# A nanobody against Pcc1

The target was the transcription factor Pcc1 from Oxymonadida, possibly a single domain of the full protein. Its binding site was mostly helical, with nonpolar side chains lying among acidic ones.

Target sequence: MEITCDISVDTKNNEDAVILQRALSVDPDLFPQQSSRLLTTNNNQLLIHFRAISAKNLRVNVSGFMDLLALSLQALALADKMQ

Starting nanobody: QVQLVESGGGLVQAGGSLRLSCAASGRTDSIFIMGWFRQAPGKEREFVAAIGWRDGSTYYADSVKGRFTISRDNAKNTVYLQMNSLKPEDTAVYYCAAFPIVYTNGYKNLGVYWGQGTQVTVSS

The predicted pose of the binder on its target:
């Protein structure tokens, strides 16, 4: 049985959605049979589809991703401030 | 490319202190965020602390607030994690991470780079 979660993140513009999709897709799923994620974009949205074999594996994968996303967004915000 | 090397890990008794260092090399002028994550055996990697490389802003996981302090030395391209009041649950491999932004053909690109990790073991 597979448990899924879909998250949509609104970004400032399409460029940021694409930047995040590329950068965060490089971090591979270490245990793809237990959990995985797929990132896509739609206009100024980053879309993340999570798959997991259990609620615990789902929560852990989502939490780890959200930590990386938060720091990535902060880096983009700081870069925009400097330009 | 950015390369990250952690140091300062070791074995310490509960209640003790350690200071971790992470030296960055390569395209360090493009780094905007540096931080620390940790991974205990059998667990996923979790966020510990981060610092805005240029503005000095700091962020901490709730589990370490008040005990850990992140700081930077921009002249040495190094970030530090001062860990006080250590607990056995702080035992993990600690990884340094960097978030550079590079402009290529007028488009910005975000990178995420990791060090190889340094072991911290807190005995009870």
């Amino acid at each position: 049985m597979e448990i899924t979660c879909d998250i949509s993140v609104d970004t400032k513009n399409n460029e940021d959605a694409v930047i995040l999709q590329r950068a965060l897709s490089v971090d591979p799923d270490l245990f793809p049979q237990q959990s995985s994620r797929l990132l896509t974009t739609n206009n100024n949205q980053l879309l993340i589809h999570f798959r997991a074999i259990s609620a615990k594996n789902l929560r852990v994968n989502v939490s780890g991703f959200m930590d990386l996303l938060a720091l990535s967004l902060q880096a983009l915000a700081l870069a925009d401030k400097m330009q | 490319q950015v390369q990250l090397v952690e140091s300062g890990g070791g074995l310490v008794q509960a209640g003790g202190s350690l200071r971790l260092s992470c030296a960055a090399s390569g395209r360090t002028d493009s780094i905007f965020i540096m931080g620390w994550f940790r991974q205990a055996p059998g667990k996923e990697r979790e966020f510990v602390a981060a610092i805005g490389w240029r503005d000095g802003s700091t962020y901490y996981a709730d589990s370490v607030k008040g005990r850990f302090t992140i700081s930077r030395d921009n002249a040495k391209n190094t970030v530090y994690l001062q860990m006080n009041s250590l607990k056995p649950e702080d035992t993990a491999v600690y990884y340094c991470a960097a978030f550079p932004i590079v402009y290529t053909n007028g488009y910005k690109n975000l990178g995420v780079y990791w060090g190889q990790g340094t072991q911290v073991t807190v005995s009870s």

Residues are numbered sequentially along each chain, not by an antibody scheme. All structures and binding outcomes here were computed, not measured. Each design was made from and compared with the working design, the best so far, and its edits were discarded unless it improved on it.

## D55F + L110K

D55F + L110K was predicted to weaken binding greatly. The binder's L110, in CDR3, had rested against target A23 and S72, while D55 in CDR2 only grazed target L78. The variant could not be placed reliably, so its contacts were unknown. Burying lysine's charge where leucine had been may have been costly.

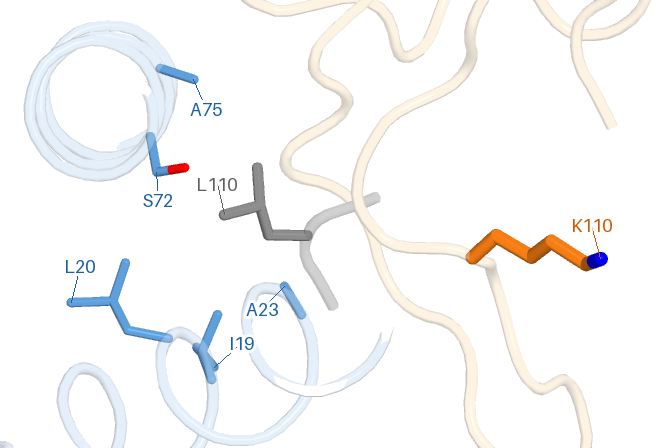
L110K, overlaid on the earlier pose, is shown near target I19, L20, A23, S72 and A75, with the old side chain gray, the new one orange and target residues blue. Each close-up shows one of several predicted models, with close polar atoms joined by dashes; some don't hold up in repeat predictions, and the text doesn't count them.

## R54W + I101F

A large predicted weakening of binding followed R54W + I101F. Tryptophan in CDR2 kept arginine's contact with target M82. In CDR3, I101 had touched target A75, L76 and A79, but phenylalanine lost A75, and the binder's K108 lost L76. The ring may have been too bulky for this patch.

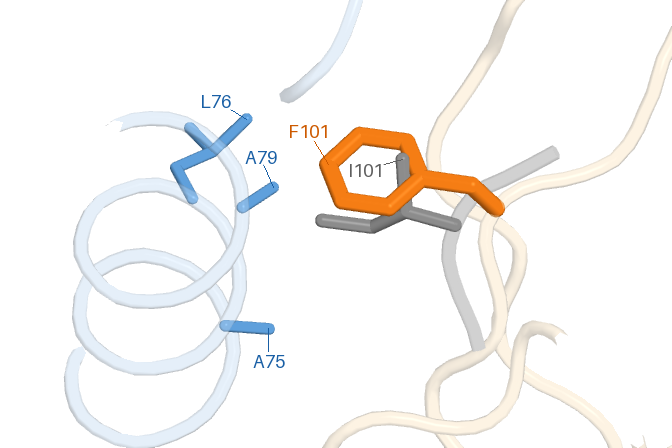
I101F is shown with target A75, L76 and A79.

## F32Y + F99H

With F32Y + F99H, predicted binding weakened sharply. The binder's F32, in CDR1, had covered target A75, L78, A79 and M82, and F99 in CDR3 had met target L71 and S72. Both edits made nonpolar rings more polar, but without a dependable model of the complex neither could be singled out.

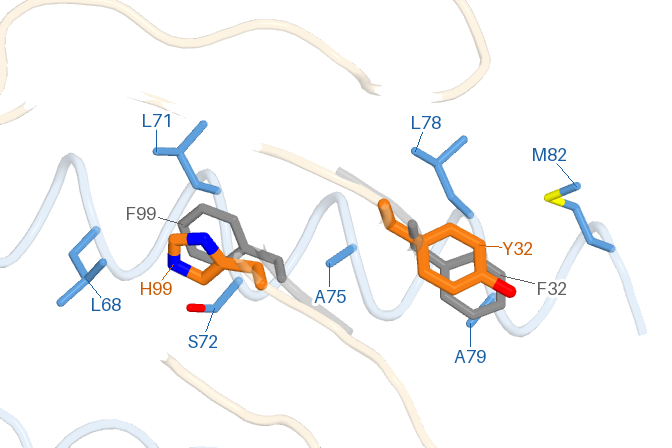
F32Y and F99H are shown with target L68, L71, S72, A75, L78, A79 and M82.

## R54Y + L110D

R54Y + L110D was predicted to make binding much weaker. The binder's R54 had touched target M82, and L110 had touched target A23 and S72; the new arrangement was uncertain. As with lysine, a charge at 110 plausibly suited this uncharged patch poorly.

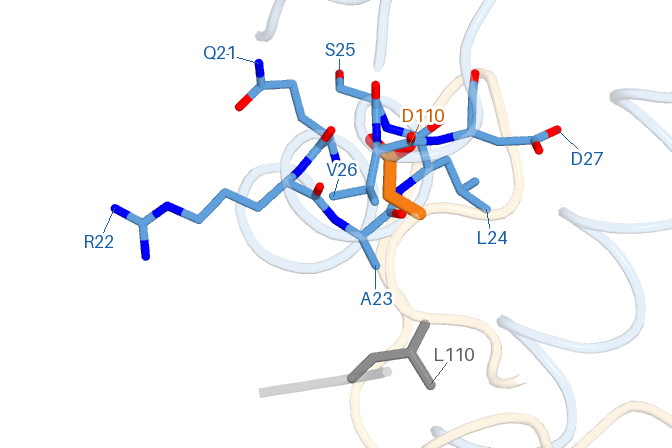
L110D, overlaid on the earlier pose, is shown beside target Q21 through D27.

## Y103R + K108R

The CDR3 edits Y103R + K108R were predicted to weaken binding. Position 103 only skimmed target A79 and Q83, before and after. K108 had formed salt bridges with target D16 and D80 and lain against E15, I19 and L76. Arginine kept those bridges, added another to E15 and no longer sat near the like-charged target K12, but it lost L76. Nonpolar fit may have mattered more than extra charge pairing.

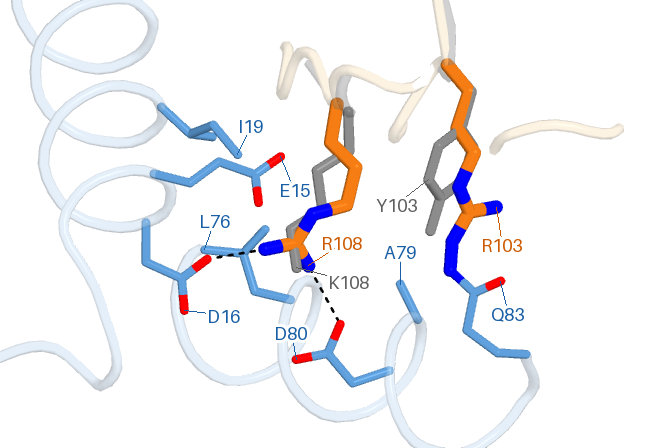
K108R and Y103R are shown with target E15, D16, I19, L76, A79, D80 and Q83.

## F32Y + R54K + L110M

F32Y + R54K + L110M was predicted to strengthen binding and became the working design. The binder's Y32 retained target A75, L78, A79 and M82, and K54 still touched M82. Flexible, nonpolar M110 kept target S72 but left A23. Elsewhere, the binder's K108 gained a backbone hydrogen bond with target E15. That bond may have helped, although no single edit could be credited.

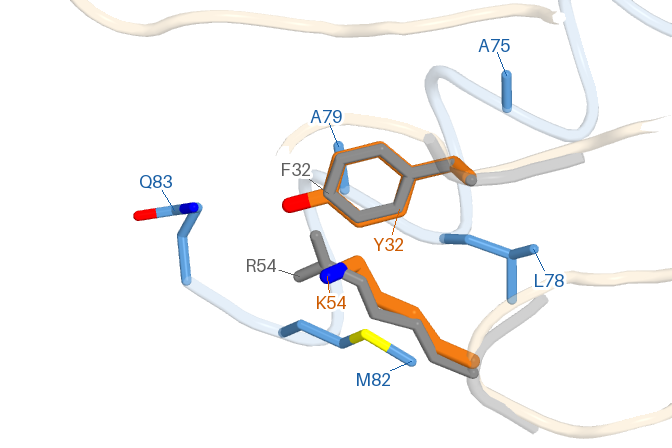
F32Y and R54K are shown with target A75, L78, A79, M82 and Q83.

## K54R + K108R + M110L

Binding was predicted to weaken substantially with K54R + K108R + M110L. The reversions kept position 54 on target M82 and returned position 110 to target A23. R108 still paired with target D16 and D80 but lost its contacts with E15 and L76. Arginine's broad tip may have fitted less well than lysine's, though the reversions could also have contributed.

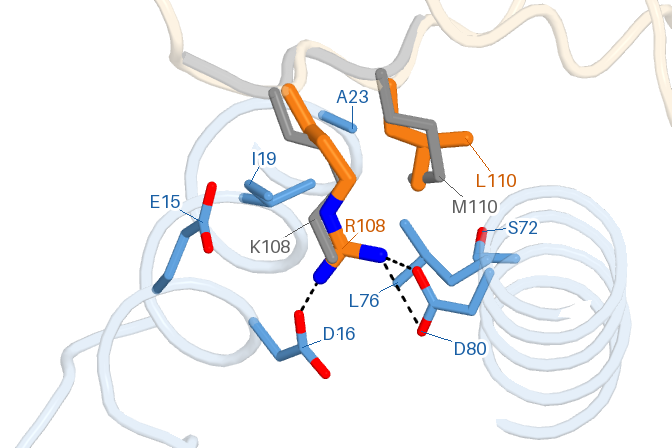
K108R and M110L are shown with target E15, D16, I19, A23, S72, L76 and D80.

## K54R + F99H + K108R

K54R + F99H + K108R also weakened predicted binding severely, leaving no trustworthy placement. It altered the binder side chains facing target M82, L71 and S72, and the acidic patch. Each edit had already appeared in a poorer design, so their effects could not be separated.

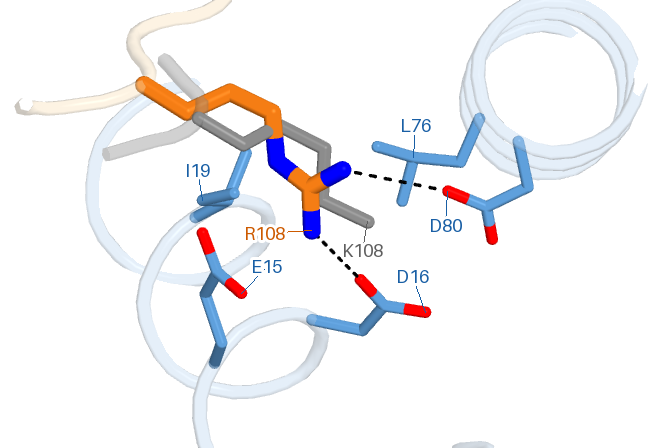
K108R is shown with target E15, D16, I19, L76 and D80.

## Y59I + Y103Q

For Y59I + Y103Q, the prediction was weaker binding. The binder's Y59, in CDR2, had lain against target Q74, and Y103 against target Q83. Both replacements made only glancing contact, suggesting that the smaller side chains covered less surface. The binder's M110 gained target A23, apparently without compensating.

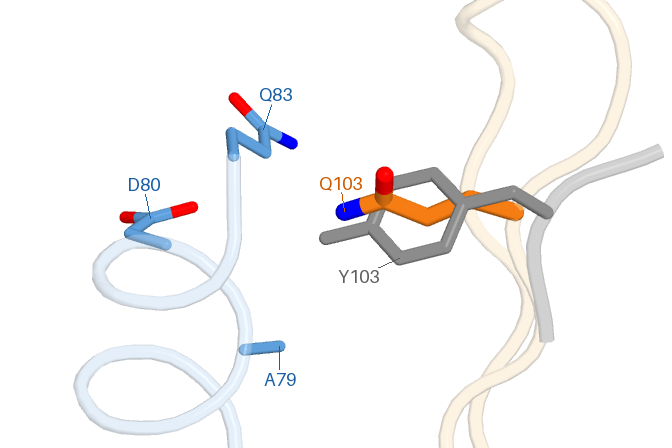
Y103Q is shown with target A79, D80 and Q83.

## F99H + Y103T

F99H + Y103T was predicted to weaken binding greatly. The binder's H99 kept target L71 and S72, reached A75 and hydrogen-bonded to S72, while T103 lost hold of target Q83. The new bond may not have repaid the cost of burying a polar ring, or the missing tyrosine may have dominated.

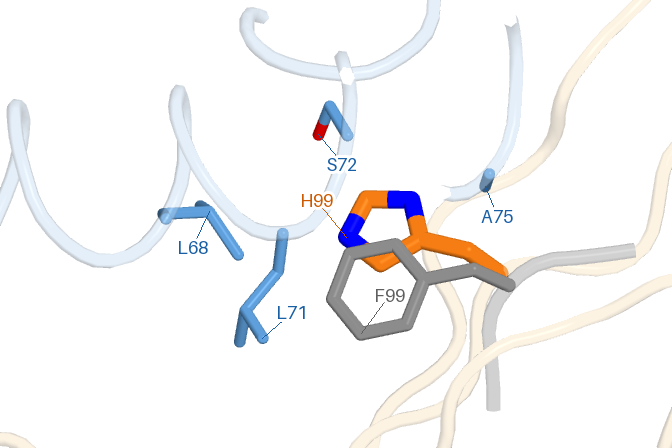
F99H is shown with target L68, L71, S72 and A75.

## G52P + K54Y + Y107R

G52P + K54Y + Y107R left predicted binding about the same and was not kept. In CDR2, P52 brushed target Q74 as well as L78, and Y54 retained M82. Position 107 in CDR3 exchanged a faint contact with target E15 for proximity to the like-charged R22. The binder's F99 gained target L68 and Y103 bonded to target D80, but Y32 and I33 lost some nonpolar contact. Gains and losses may have cancelled.

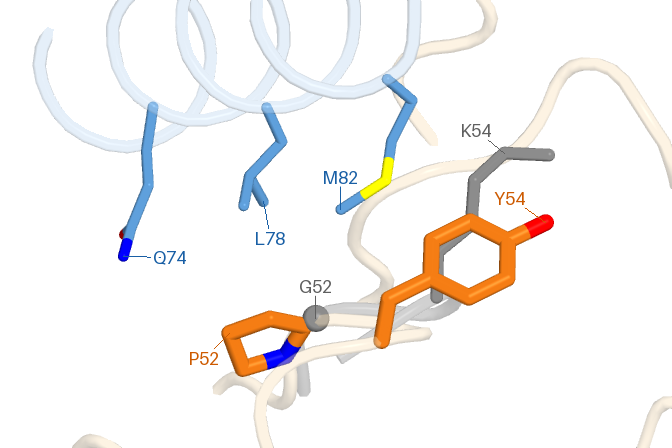
K54Y and G52P are shown with target Q74, L78 and M82.

## D55G + K108D

Predicted binding became far weaker with D55G + K108D, and the complex could not be modelled with confidence. Glycine removed the binder side chain that had come to rest on target L78. Aspartate at 108 reversed the charge facing target E15, D16 and D80, probably turning attraction into repulsion.

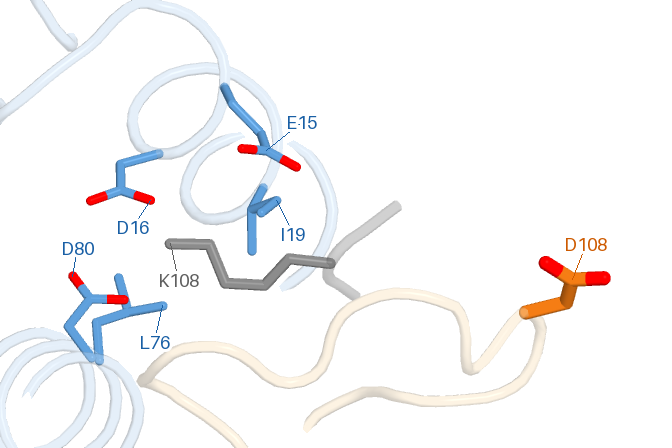
K108D, overlaid on the earlier pose, is shown with target E15, D16, I19, L76 and D80.

## I33G + G52W + K108N

I33G + G52W + K108N was predicted to weaken binding drastically, with no reliable binding position. The binder's I33, in CDR1, had touched target L71, Q74, A75 and L78. Removing its side chain, adding bulk at 52 near target L78, or losing the charge and reach of K108 could each have been responsible.

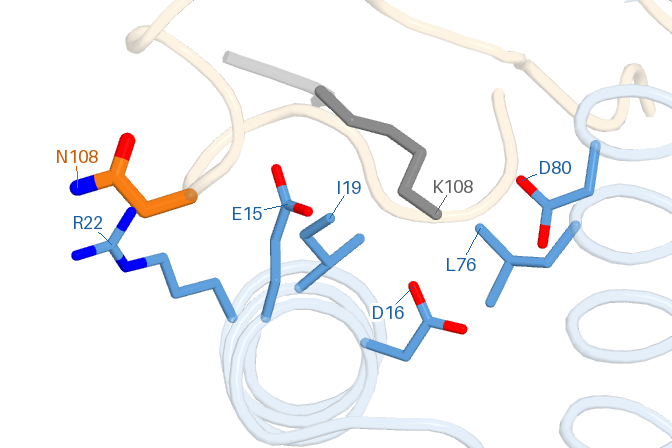
K108N, overlaid on the earlier pose, is shown with target E15, D16, I19, R22, L76 and D80.

## I101V + V112I

The CDR3 edits I101V + V112I were predicted to strengthen binding and were carried forward. Though smaller, V101 kept target A75, L76 and A79. Position 112, formerly just brushing target L24 and S72, now rested on A23. The binder's Y103 gained hydrogen bonds to target D80 and the backbone of A79. Valine may have let the loop settle closer, but the edits were not tested apart.

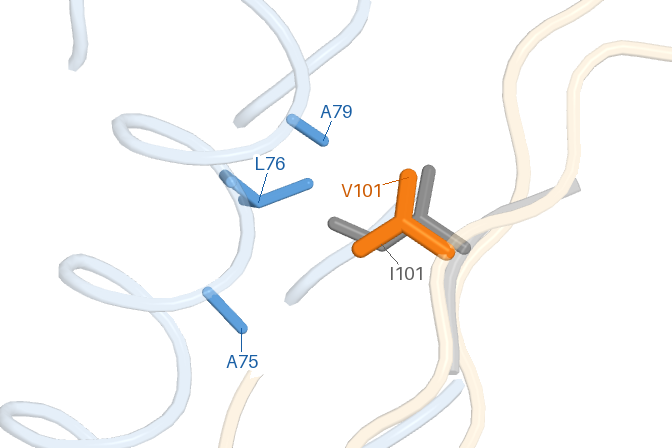
I101V is shown with target A75, L76 and A79.

## P100V + G111Y

With P100V + G111Y, binding was predicted to strengthen, and this became the working design. Neither CDR3 position touched the target consistently before or after, and the binder's D55 and I112 lost target L78 and A23, respectively. The contacts did not explain the gain; replacing proline and glycine may have changed the loop's preferred shape.

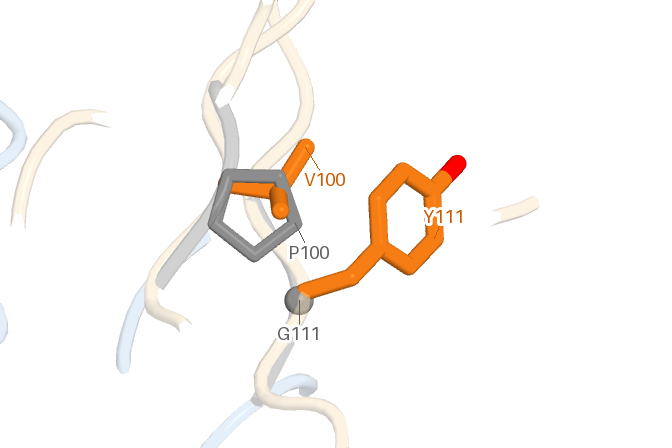
G111Y and P100V are shown, with no target residue close enough to be drawn.

## Y103D + M110T

Y103D + M110T was predicted to weaken binding markedly. The binder's D103 hydrogen-bonded to target Q83 but lost tyrosine's bonds to A79 and D80, and brought negative charge toward an acidic region. T110 kept target L76, which methionine had by then reached, and traded S72 for I19. The binder's K108 lost target E15 and its salt bridge to D16, suggesting a wider disturbance of the loop.

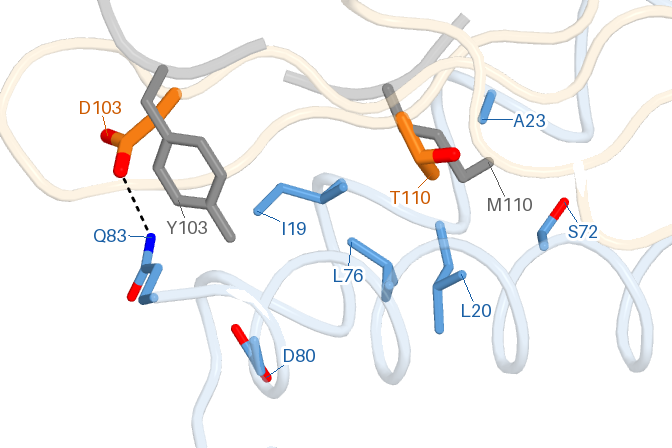
M110T and Y103D are shown with target I19, L20, A23, S72, L76, D80 and Q83.

## The final design

The best design carried F32Y + R54K + P100V + I101V + L110M + G111Y + V112I. Its interface was modelled with confidence, and it was predicted to bind far more strongly than the starting nanobody.

Final sequence: QVQLVESGGGLVQAGGSLRLSCAASGRTDSIYIMGWFRQAPGKEREFVAAIGWKDGSTYYADSVKGRFTISRDNAKNTVYLQMNSLKPEDTAVYYCAAFVVVYTNGYKNMYIYWGQGTQVTVSS

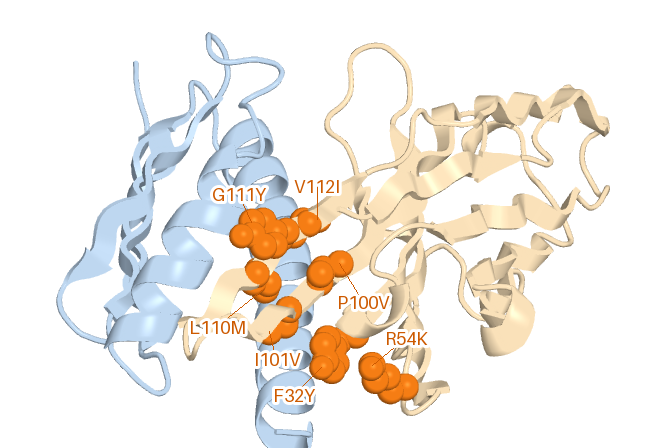
The final complex is shown with the target pale blue, the binder pale orange and side chains that differ from the start as orange spheres.

## What this target wants

The predictions favored nonpolar coverage of the target helix from L68 to M82. The binder supplied aromatic rings at 32 and 99 and compact aliphatic side chains at 33 and 101, with methionine at 110 against target S72 and L76. Unedited framework residues F37, F47 and W114 covered target L68 and L71, while the binder's R45 paired with target D27.

At the polar margins, the predictions favored lysine at binder position 108, bridging target D16 and D80 while lying along I19 and L76. They also favored tyrosines at 59 and 103, hydrogen-bonding to target Q74 and to A79 and D80, respectively. Binder position 54, beside target M82, appeared more tolerant.

The predictions argued against replacing the binder's K108, even with arginine, or Y103. They also disfavored histidine at 99, phenylalanine at 101, and charged or small polar residues at 110. Because every design combined edits, these preferences remain inferences from patterns across designs.